# Editing a minibinder against a Pseudovibrio invasion associated locus B protein

The target is an invasion associated locus B family protein from Pseudovibrio sp. POLY-S9.

Target sequence: MHSFFQHNFCYITRAKSLIALLLFCTSASAQENPSDTLKSQSDWQILCDSPNQAVQTRQNCRMSQTLVDQEQARSLLVARVFAGKQPSLLIQTPLQVFVKAGVVVQVDKGKRYAFAYEFCNTEGCFAGIPLPASLLNSFKRGKTAVFRIQDTQGNQAGFDISLKGFTKTYKELMQKQ

Starting binder: MEEEDFEDLYDEFERVLMDSGVDEKTAEEIFEELREKRGDISFSEVKRILRENGLELSPDYLMILLIRVRASNQ

In silico complex, binder last:
């Protein structure tokens, strides 16, 4: 769907330089830096399976954040949090990791928590941990969770996961459990 | 306490298992075997139990099942 600005500005320009300026209209919209919901909301998204209409019970939900390599348009790291009586943290990393080094998470300047990979498939490597209360509280209070891994050459990579909106989204997630 | 945690796990995953093609009795049998092996249950043991019943779970559900089965003894 085209907005009025993209439509009318592109229309006026399109009436004179029609099809070629369609691409420029999208470029012009990009240059005006379109209003984005990123500046006003949580950086975490709740993802749920489809609800069962006949039962009207709890949905299988989690909260998620994905870091993307903008140049290659591919996922660098996926972080998911599951609520419930046993809150859990689940991480999907890229392939070609040094498995024995595991994943290390640190919130701001806080304590480091290490956990192991369990398996890899064609989409990445998967690690997870029950969330201890201390780490969950750090996610609620903190600004950034940095996840560190090693690749197969021994290089370290750090992935910054924003904790903006974590507490609010986690409360919403608990209400869906 | 530990029994309630495992019952909560069963309630959470029963629907996922049955959507994958097993009946309720088979889901109960899977969870009885998971209950017996909990503690340091390995990824390969969870996969074996699931495969023996014709099941494959998504990576997310497989990981969360593993994490929570291990934790249910605490």
């Amino acid at each position: 769907m085209h907005s009025f600005f993209q439509h009318n500005f592109c229309y006026i320009t399109r009436a004179k330089s029609l099809i070629a300026l369609l691409l420029f209209c999208t470029s012009a919209s990009a240059q005006e830096n379109p209003s984005d919901t990123l500046k006003s909301q949580s950086d975490w998204q709740i993802l749920c399976d489809s609800p069962n209409q006949a039962v009207q019970t709890r949905q299988n939900c989690r909260m998620s954040q994905t870091l993307v390599d903008q140049e290659q348009a591919r996922s660098l790291l996926v972080a998911r949090v599951f609520a419930g009586k046993q809150p859990s943290l689940l991480i999907q990393t890229p392939l070609q990791v040094f498995v024995k080094a595991g994943v290390v998470v640190q919130v701001d300047k806080g304590k480091r928590y290490a956990f192991a990979y369990e398996f890899c498939n064609t989409e990445g490597c998967f690690a997870g941990i029950p969330l201890p209360a201390s780490l969950l509280n750090s996610f609620k209070r903190g600004k950034t969770a940095v996840f560190r891994i090693q690749d197969t050459q021994g290089n370290q990579a750090g992935f910054d996961i924003s904790l903006k909106g974590f507490t609010k989204t986690y409360k919403e997630l608990m209400q869906k459990q | 306490m530990e029994e309630e945690d495992f019952e909560d796990l069963y309630d959470e995953f029963e629907r996922v298992l049955m959507d994958s093609g097993v009946d309720e009795k088979t889901a109960e049998e899977i969870f009885e075997e998971l209950r017996e092996k909990r503690g340091d249950i390995s990824f390969s043991e969870v996969k074996r139990i699931l495969r023996e019943n014709g099941l494959e779970l998504s990576p997310d559900y497989l990981m969360i099942l593993l994490i929570r089965v291990r934790a249910s003894n605490q």

All structures and binding effects here are computed, so however plausible they look, none has been measured.

## Candidate 1: I64→H and I67→L

On the binder's helix 4, I64 touches target F82, and I67 touches target S88, G128 and P130. The pair ranks better and is carried forward. H64 keeps F82 and hydrogen-bonds to S88, while L67 rests on G128 and I129. Histidine probably suits this spot by combining a flat ring with polar nitrogens, though the edits share the credit.

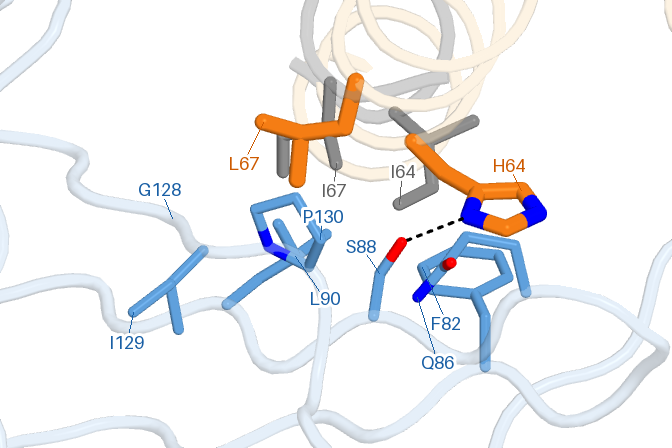
I64→H and I67→L near target F82, S88, G128 and I129, with old side chains gray, new ones orange and target residues blue. Here and below, any dashes link polar atoms that lie close in one sampled model; the discussion ignores those that don't recur across predictions.

## Candidate 2: P59→I

Binder P59, also in helix 4, lies against target F126. Isoleucine is predicted to be advantageous and joins the best design so far. It reaches both F119 and F126, so a larger, branched hydrocarbon likely covers this aromatic patch more fully.

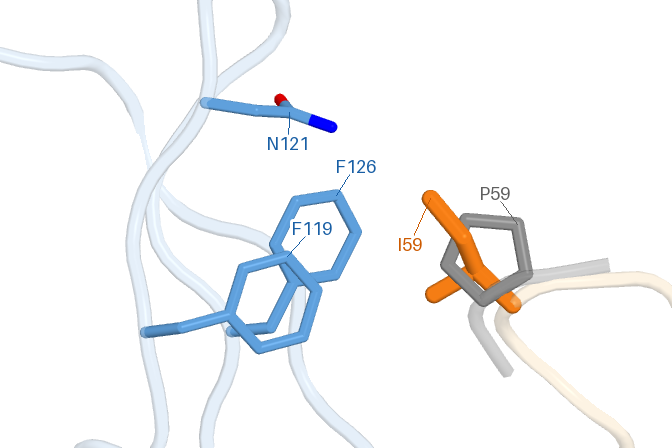
P59→I beside target F119, N121 and F126.

## Candidate 3: D19→Y and F43→Y

Binder D19 in helix 1 grazes target V55. F43 in helix 3 contacts target E118 and F119, with a backbone hydrogen bond to E118. The edits are predicted to be tolerated without benefit, and neither is kept. Y43 repeats the phenylalanine's contacts. Y19 reaches V55 and Q59, but covering these loop residues apparently adds little.

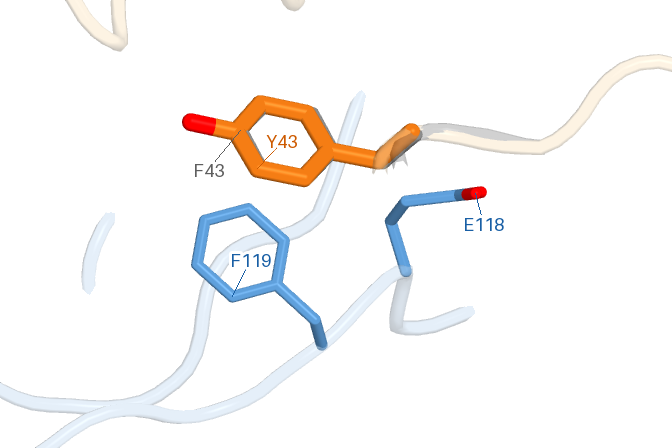
F43→Y beside target E118 and F119.

## Candidate 4: V16→T

V16, on binder helix 1, leans on target Q59. With threonine the ranking is about the same, so valine stays. T16 only brushes R58 and N60, suggesting that the valine's contact with Q59 matters little at this stage.

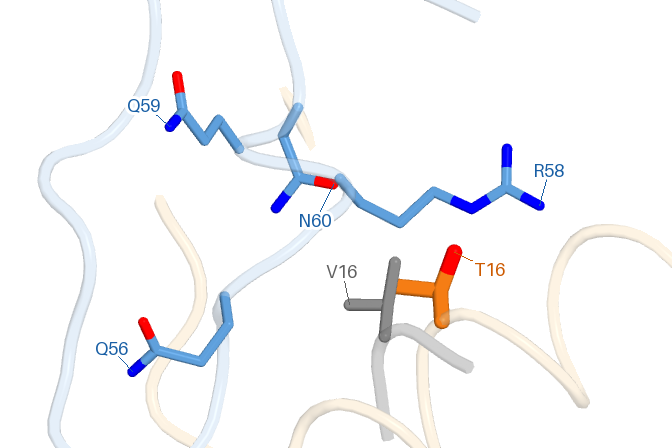
V16→T near target R58, Q59 and N60.

## Candidate 5: E12→L

Binder E12 in helix 1 makes only a glancing contact with target K85. Leucine is predicted to be severely damaging and is dropped. L12 finds no steady partner, the binder shifts, and both the D8 salt bridge to target K85 and the F43 bond to target E118 disappear. A polar residue may help position this helix, although E12's faint contact hardly explains so large a loss.

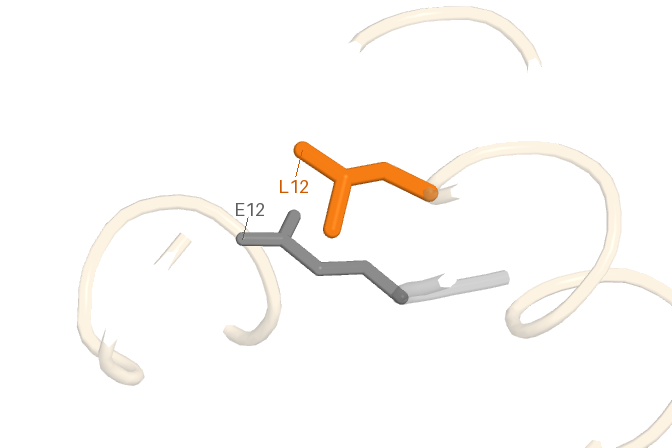
E12→L with the old binder laid onto the new pose, and no target residue near enough to draw.

## Candidate 6: D11→E, F43→Y and Y61→L

Binder D11 has no lasting target contact, F43 sits on target E118 and F119, and Y61 in helix 4 touches target N60. This candidate ranks better, and all three edits are kept. E11 still has no partner and Y43 preserves the old contacts, while L61 moves onto F82. Binder E12 and F13 also pick up target Q59. Leucine meeting an aromatic ring is a plausible explanation, but no variant isolates it.

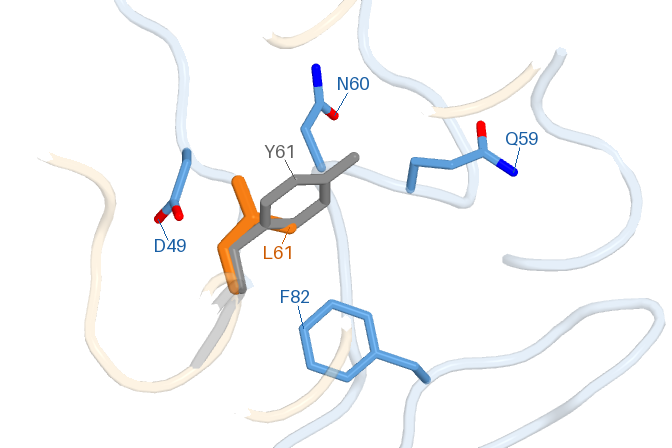
Y61→L among target D49, Q59, N60 and F82.

## Candidate 7: D8→L and M63→W

D8 in binder helix 1 forms a salt bridge with target K85. M63 in helix 4 nestles among target L90, E118, F119 and A127. The result ranks far worse and is set aside. L8 loses the bridge, while W63 leaves F119 and A127 and reaches toward F82, S88, G128 and I129. The binder shifts, bringing its D60 near the like-charged target D49. The rigid indole may be too bulky here, though the lost bridge could also contribute.

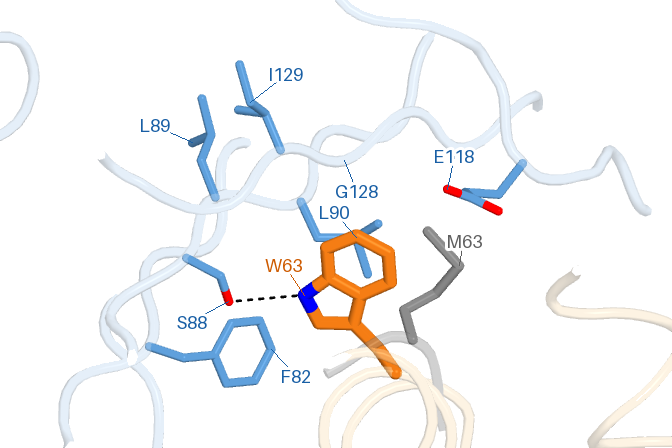
M63→W among target F82, S88, L90, E118, G128 and I129.

## Candidate 8: D60→N, M63→A and L67→E

All three positions lie on binder helix 4. D60 forms salt bridges with target R62 and R80, M63 fills the space by target L90 and F119, and L67 covers target G128 and I129. The combination is predicted to be very damaging and is discarded. It cannot be placed reliably on the target, so new contacts are unknown. Neutralizing the acid, shrinking the methionine and putting charge on a nonpolar patch could each be responsible.

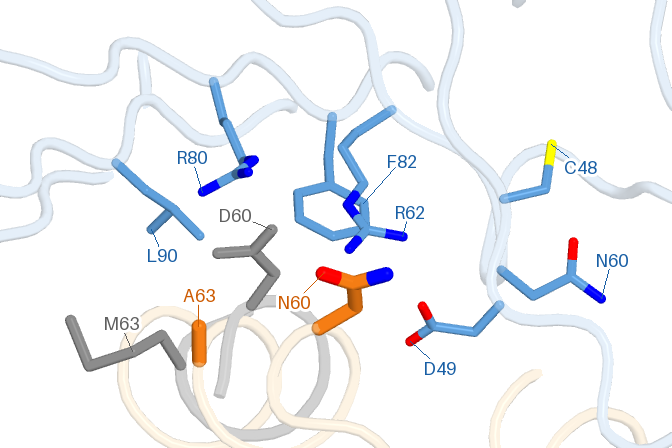
D60→N and M63→A, laid onto the earlier design's pose, near target R62, R80, F82 and L90.

## Candidate 9: L61→M

Binder L61 rests against target F82. Methionine is predicted to be tolerated, with no real gain, so leucine remains. M61 holds F82 and extends to D49, Q59 and N60. Those added neighbors are polar, which may be why a longer nonpolar chain earns nothing from them.

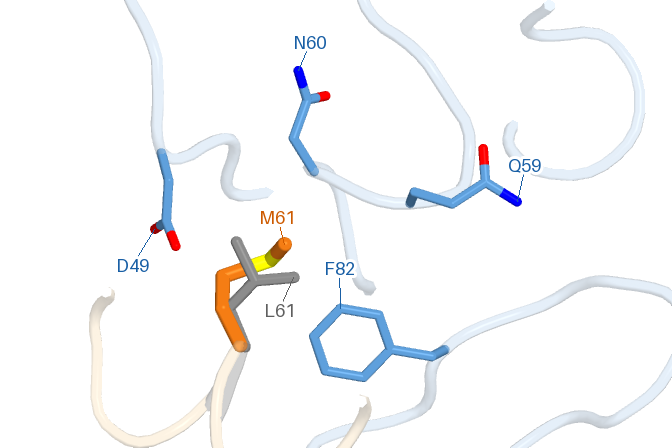
L61→M among target D49, Q59, N60 and F82.

## Candidate 10: Y43→W

Binder Y43 lies on target E118 and F119, its backbone hydrogen-bonded to E118. Tryptophan ranks much worse and is not kept. W43 touches the same residues but loses the bond, and binder E12 and F13 let go of target Q59. Since phenylalanine and tyrosine both fit, the larger ring system probably pushes the backbone out of position.

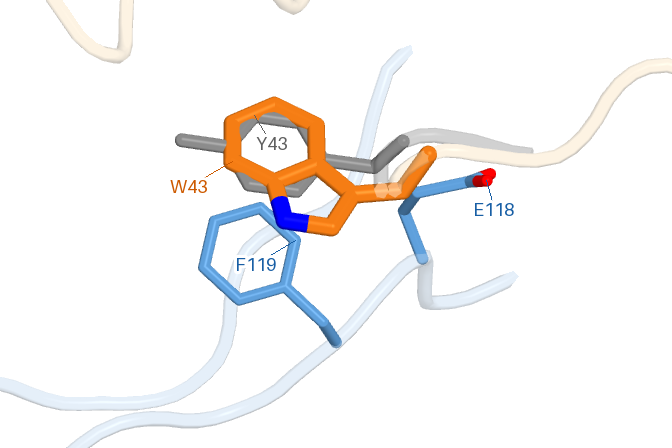
Y43→W beside target E118 and F119.

## Candidate 11: E12→Q

In the best design so far, binder E12 contacts target Q59. Glutamine leaves the ranking essentially unchanged and is not adopted. Q12 keeps that contact and adds a hydrogen bond to Q59. Taken with the leucine result, this suggests that position 12 needs polarity more than negative charge.

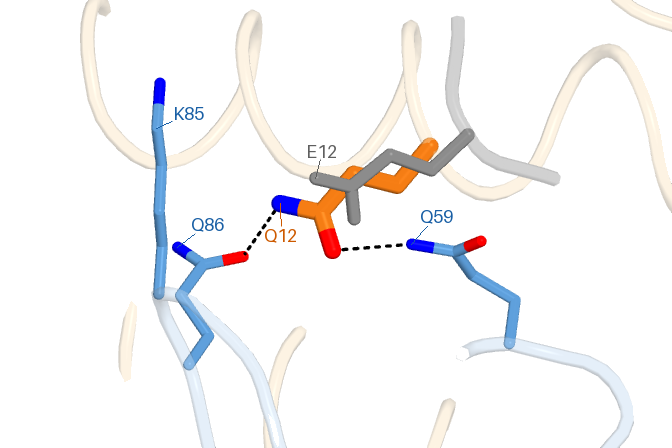
E12→Q near target Q59, K85 and Q86.

## Candidate 12: F13→Y and D60→E

Binder F13 in helix 1 touches target Q59, while D60 pairs with target R62 and R80 beside F82. The two edits rank level with the best design so far and are left behind. Y13 still touches Q59. E60 retains the salt bridges but approaches the negative target D49, and binder R68 loses a hydrogen bond to target Q86. Either acid seems able to serve the arginines.

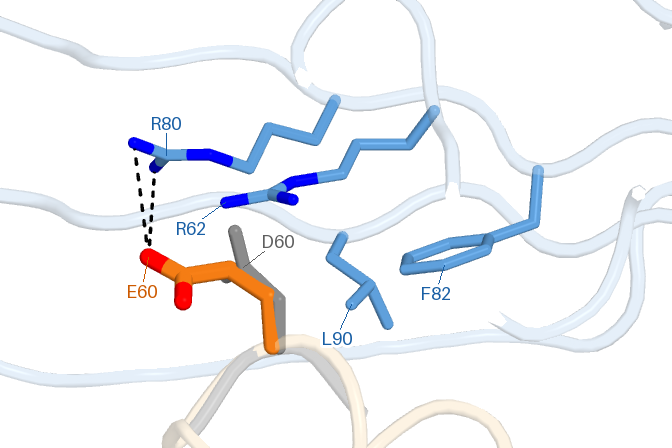
D60→E beside target R62, R80, F82 and L90.

## Candidate 13: H64→S and L67→H

Binder H64 lies against target F82 and hydrogen-bonds to S88, and L67 covers target G128 and I129. The prediction is strongly damaging, so both stay as they were. S64 touches F82 but loses S88. H67 bonds to S88 and the I129 backbone, yet binder M63 comes off target F119. New hydrogen bonds apparently cannot make up for a smaller residue at 64, a more polar one at 67, or both.

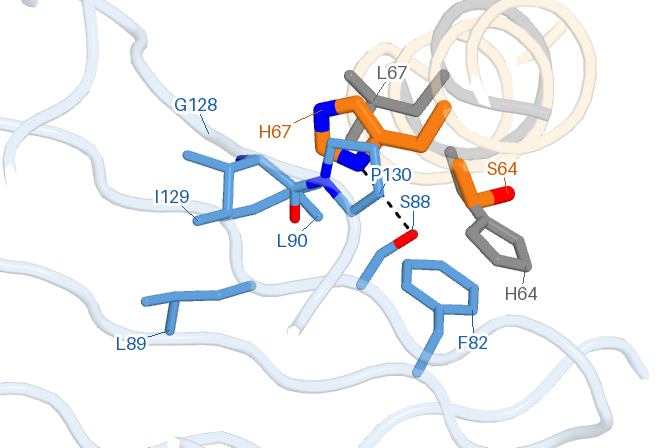
H64→S and L67→H near target F82, S88, G128, I129 and P130.

## Candidate 14: H64→Q, L66→I and L67→D

Binder H64 engages target F82 and S88, L66 touches target E118, and L67 sits over target G128 and I129. This set ranks far worse and is dropped. The model finds no convincing placement for the binder. As in candidate 8, an acid replaces L67, hinting that burying charge there is costly, but both candidates carry other edits.

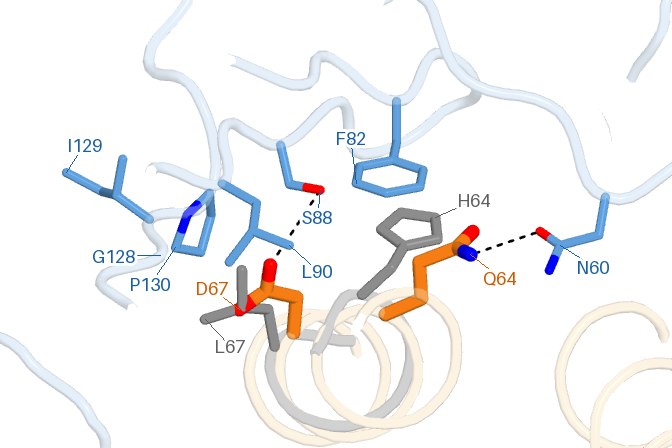
H64→Q and L67→D near target F82, S88, G128 and I129.

## Candidate 15: H64→V

Here binder H64, with its F82 contact and S88 hydrogen bond on the target, changes alone. Valine ranks worse, so histidine stays. V64 keeps only F82, the Y43 bond to target E118 goes, and binder R15 nears the like-charged target R58. This supports the idea that histidine earns its place by reaching S88 as well as F82.

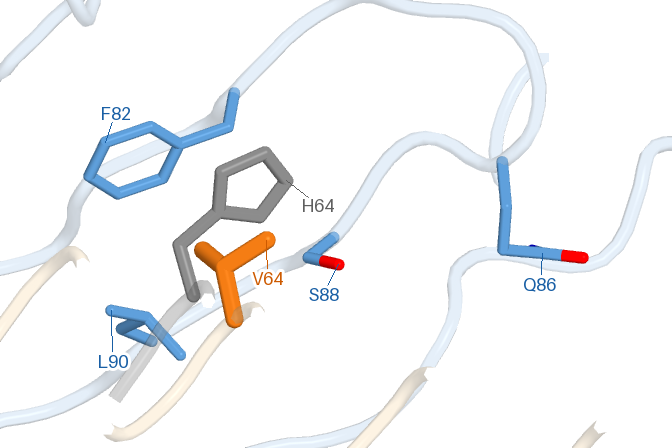
H64→V near target F82, Q86, S88 and L90.

## Candidate 16: D19→N

Binder D19 now just skims target P51 and A54. Asparagine is predicted to be advantageous, giving a new best design so far. N19 lies against Q59 and hydrogen-bonds to N60. Helix 1 resettles, with D8, L9 and E12 meeting target Q86, while the K85 salt bridge and the E12 and F13 contacts with Q59 are lost. A short, neutral amide can both donate and accept hydrogen bonds, which likely suits this amide-rich loop.

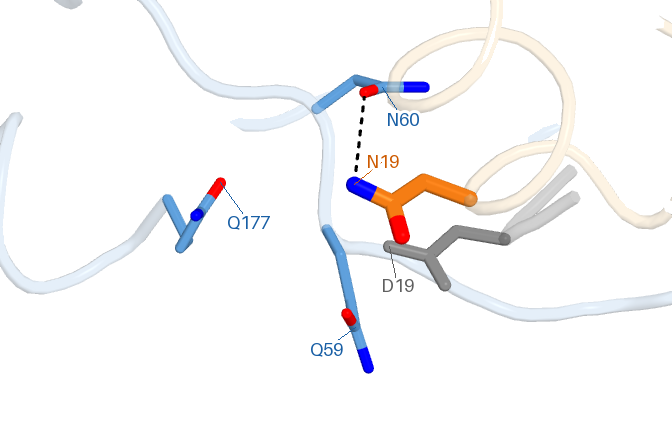
D19→N near target Q59, N60 and Q177, with the old binder laid onto the new pose.

## Candidate 17: N19→H, S20→Y and D60→E

Binder N19 and its helix 1 neighbor S20 both hydrogen-bond to target N60, and D60 bridges to target R62 and R80. Together the edits rank worse, and none is kept. H19 bonds instead to the S50 and R58 backbones, Y20 bonds to D49, and E60 keeps the salt bridges. Because E60 was tolerated in candidate 12, the lost bonds to N60 are the likelier cause.

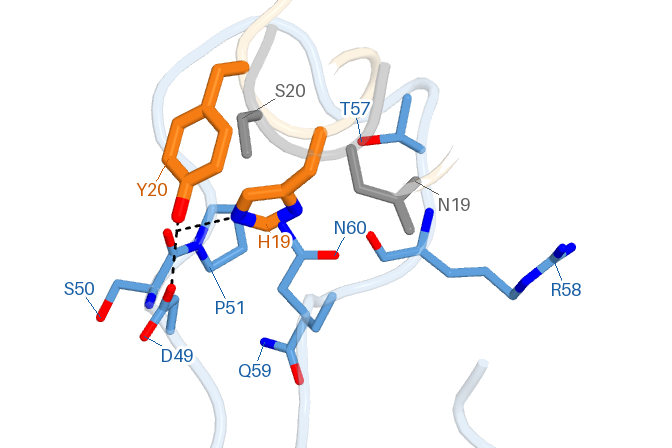
N19→H and S20→Y near target D49, S50, R58, Q59 and N60.

## Candidate 18: N19→Q and H64→Y

Binder N19 hydrogen-bonds to target N60, and H64 to target S88. This pair is predicted to be damaging and is not carried forward. The longer Q19 bonds to T57 and, through its backbone, to N52, leaving N60. Y64 keeps F82 but misses S88. Either loss could explain the drop.

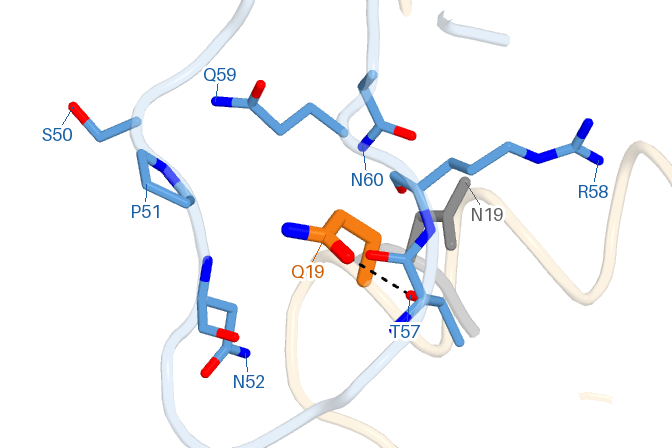
N19→Q near target N52, T57, R58, Q59 and N60.

## The resulting design

Candidate 16 is the best overall, carrying D11→E, D19→N, F43→Y, P59→I, Y61→L, H64 in place of I64, and I67→L. It ranks far better than the start, and its interface is predicted with confidence.

Final binder: MEEEDFEDLYEEFERVLMNSGVDEKTAEEIFEELREKRGDISYSEVKRILRENGLELSIDLLMHLLLRVRASNQ

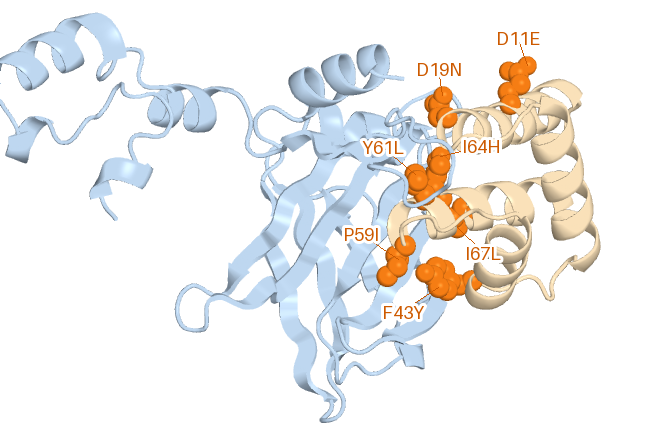
The whole final complex, with the target pale blue, the binder pale orange and side chains that differ from the start as orange spheres.

## What this target wants from a binder

The predictions favor a helix laid across the target's strands, with moderately sized nonpolar side chains: I59 on target F119 and F126, leucine or methionine at 61 by F82, M63 by L90 and F119, and L67 over G128 to P130. Among these, they favor an acid at binder 60 for target R62 and R80, and histidine at 64 for F82 and S88. Binder R70 keeps a salt bridge to target E118 but was never varied.

Around that helix, the predictions favor phenylalanine or tyrosine at binder 43, a polar residue at 12, and the short N19 and S20 bonding to target N60. They disfavor tryptophan at 43, leucine at 12 and valine at 64. Less certainly, since these edits came in combinations, they argue against tryptophan or alanine at 63, polar or charged residues at 67, and larger side chains replacing N19 and S20.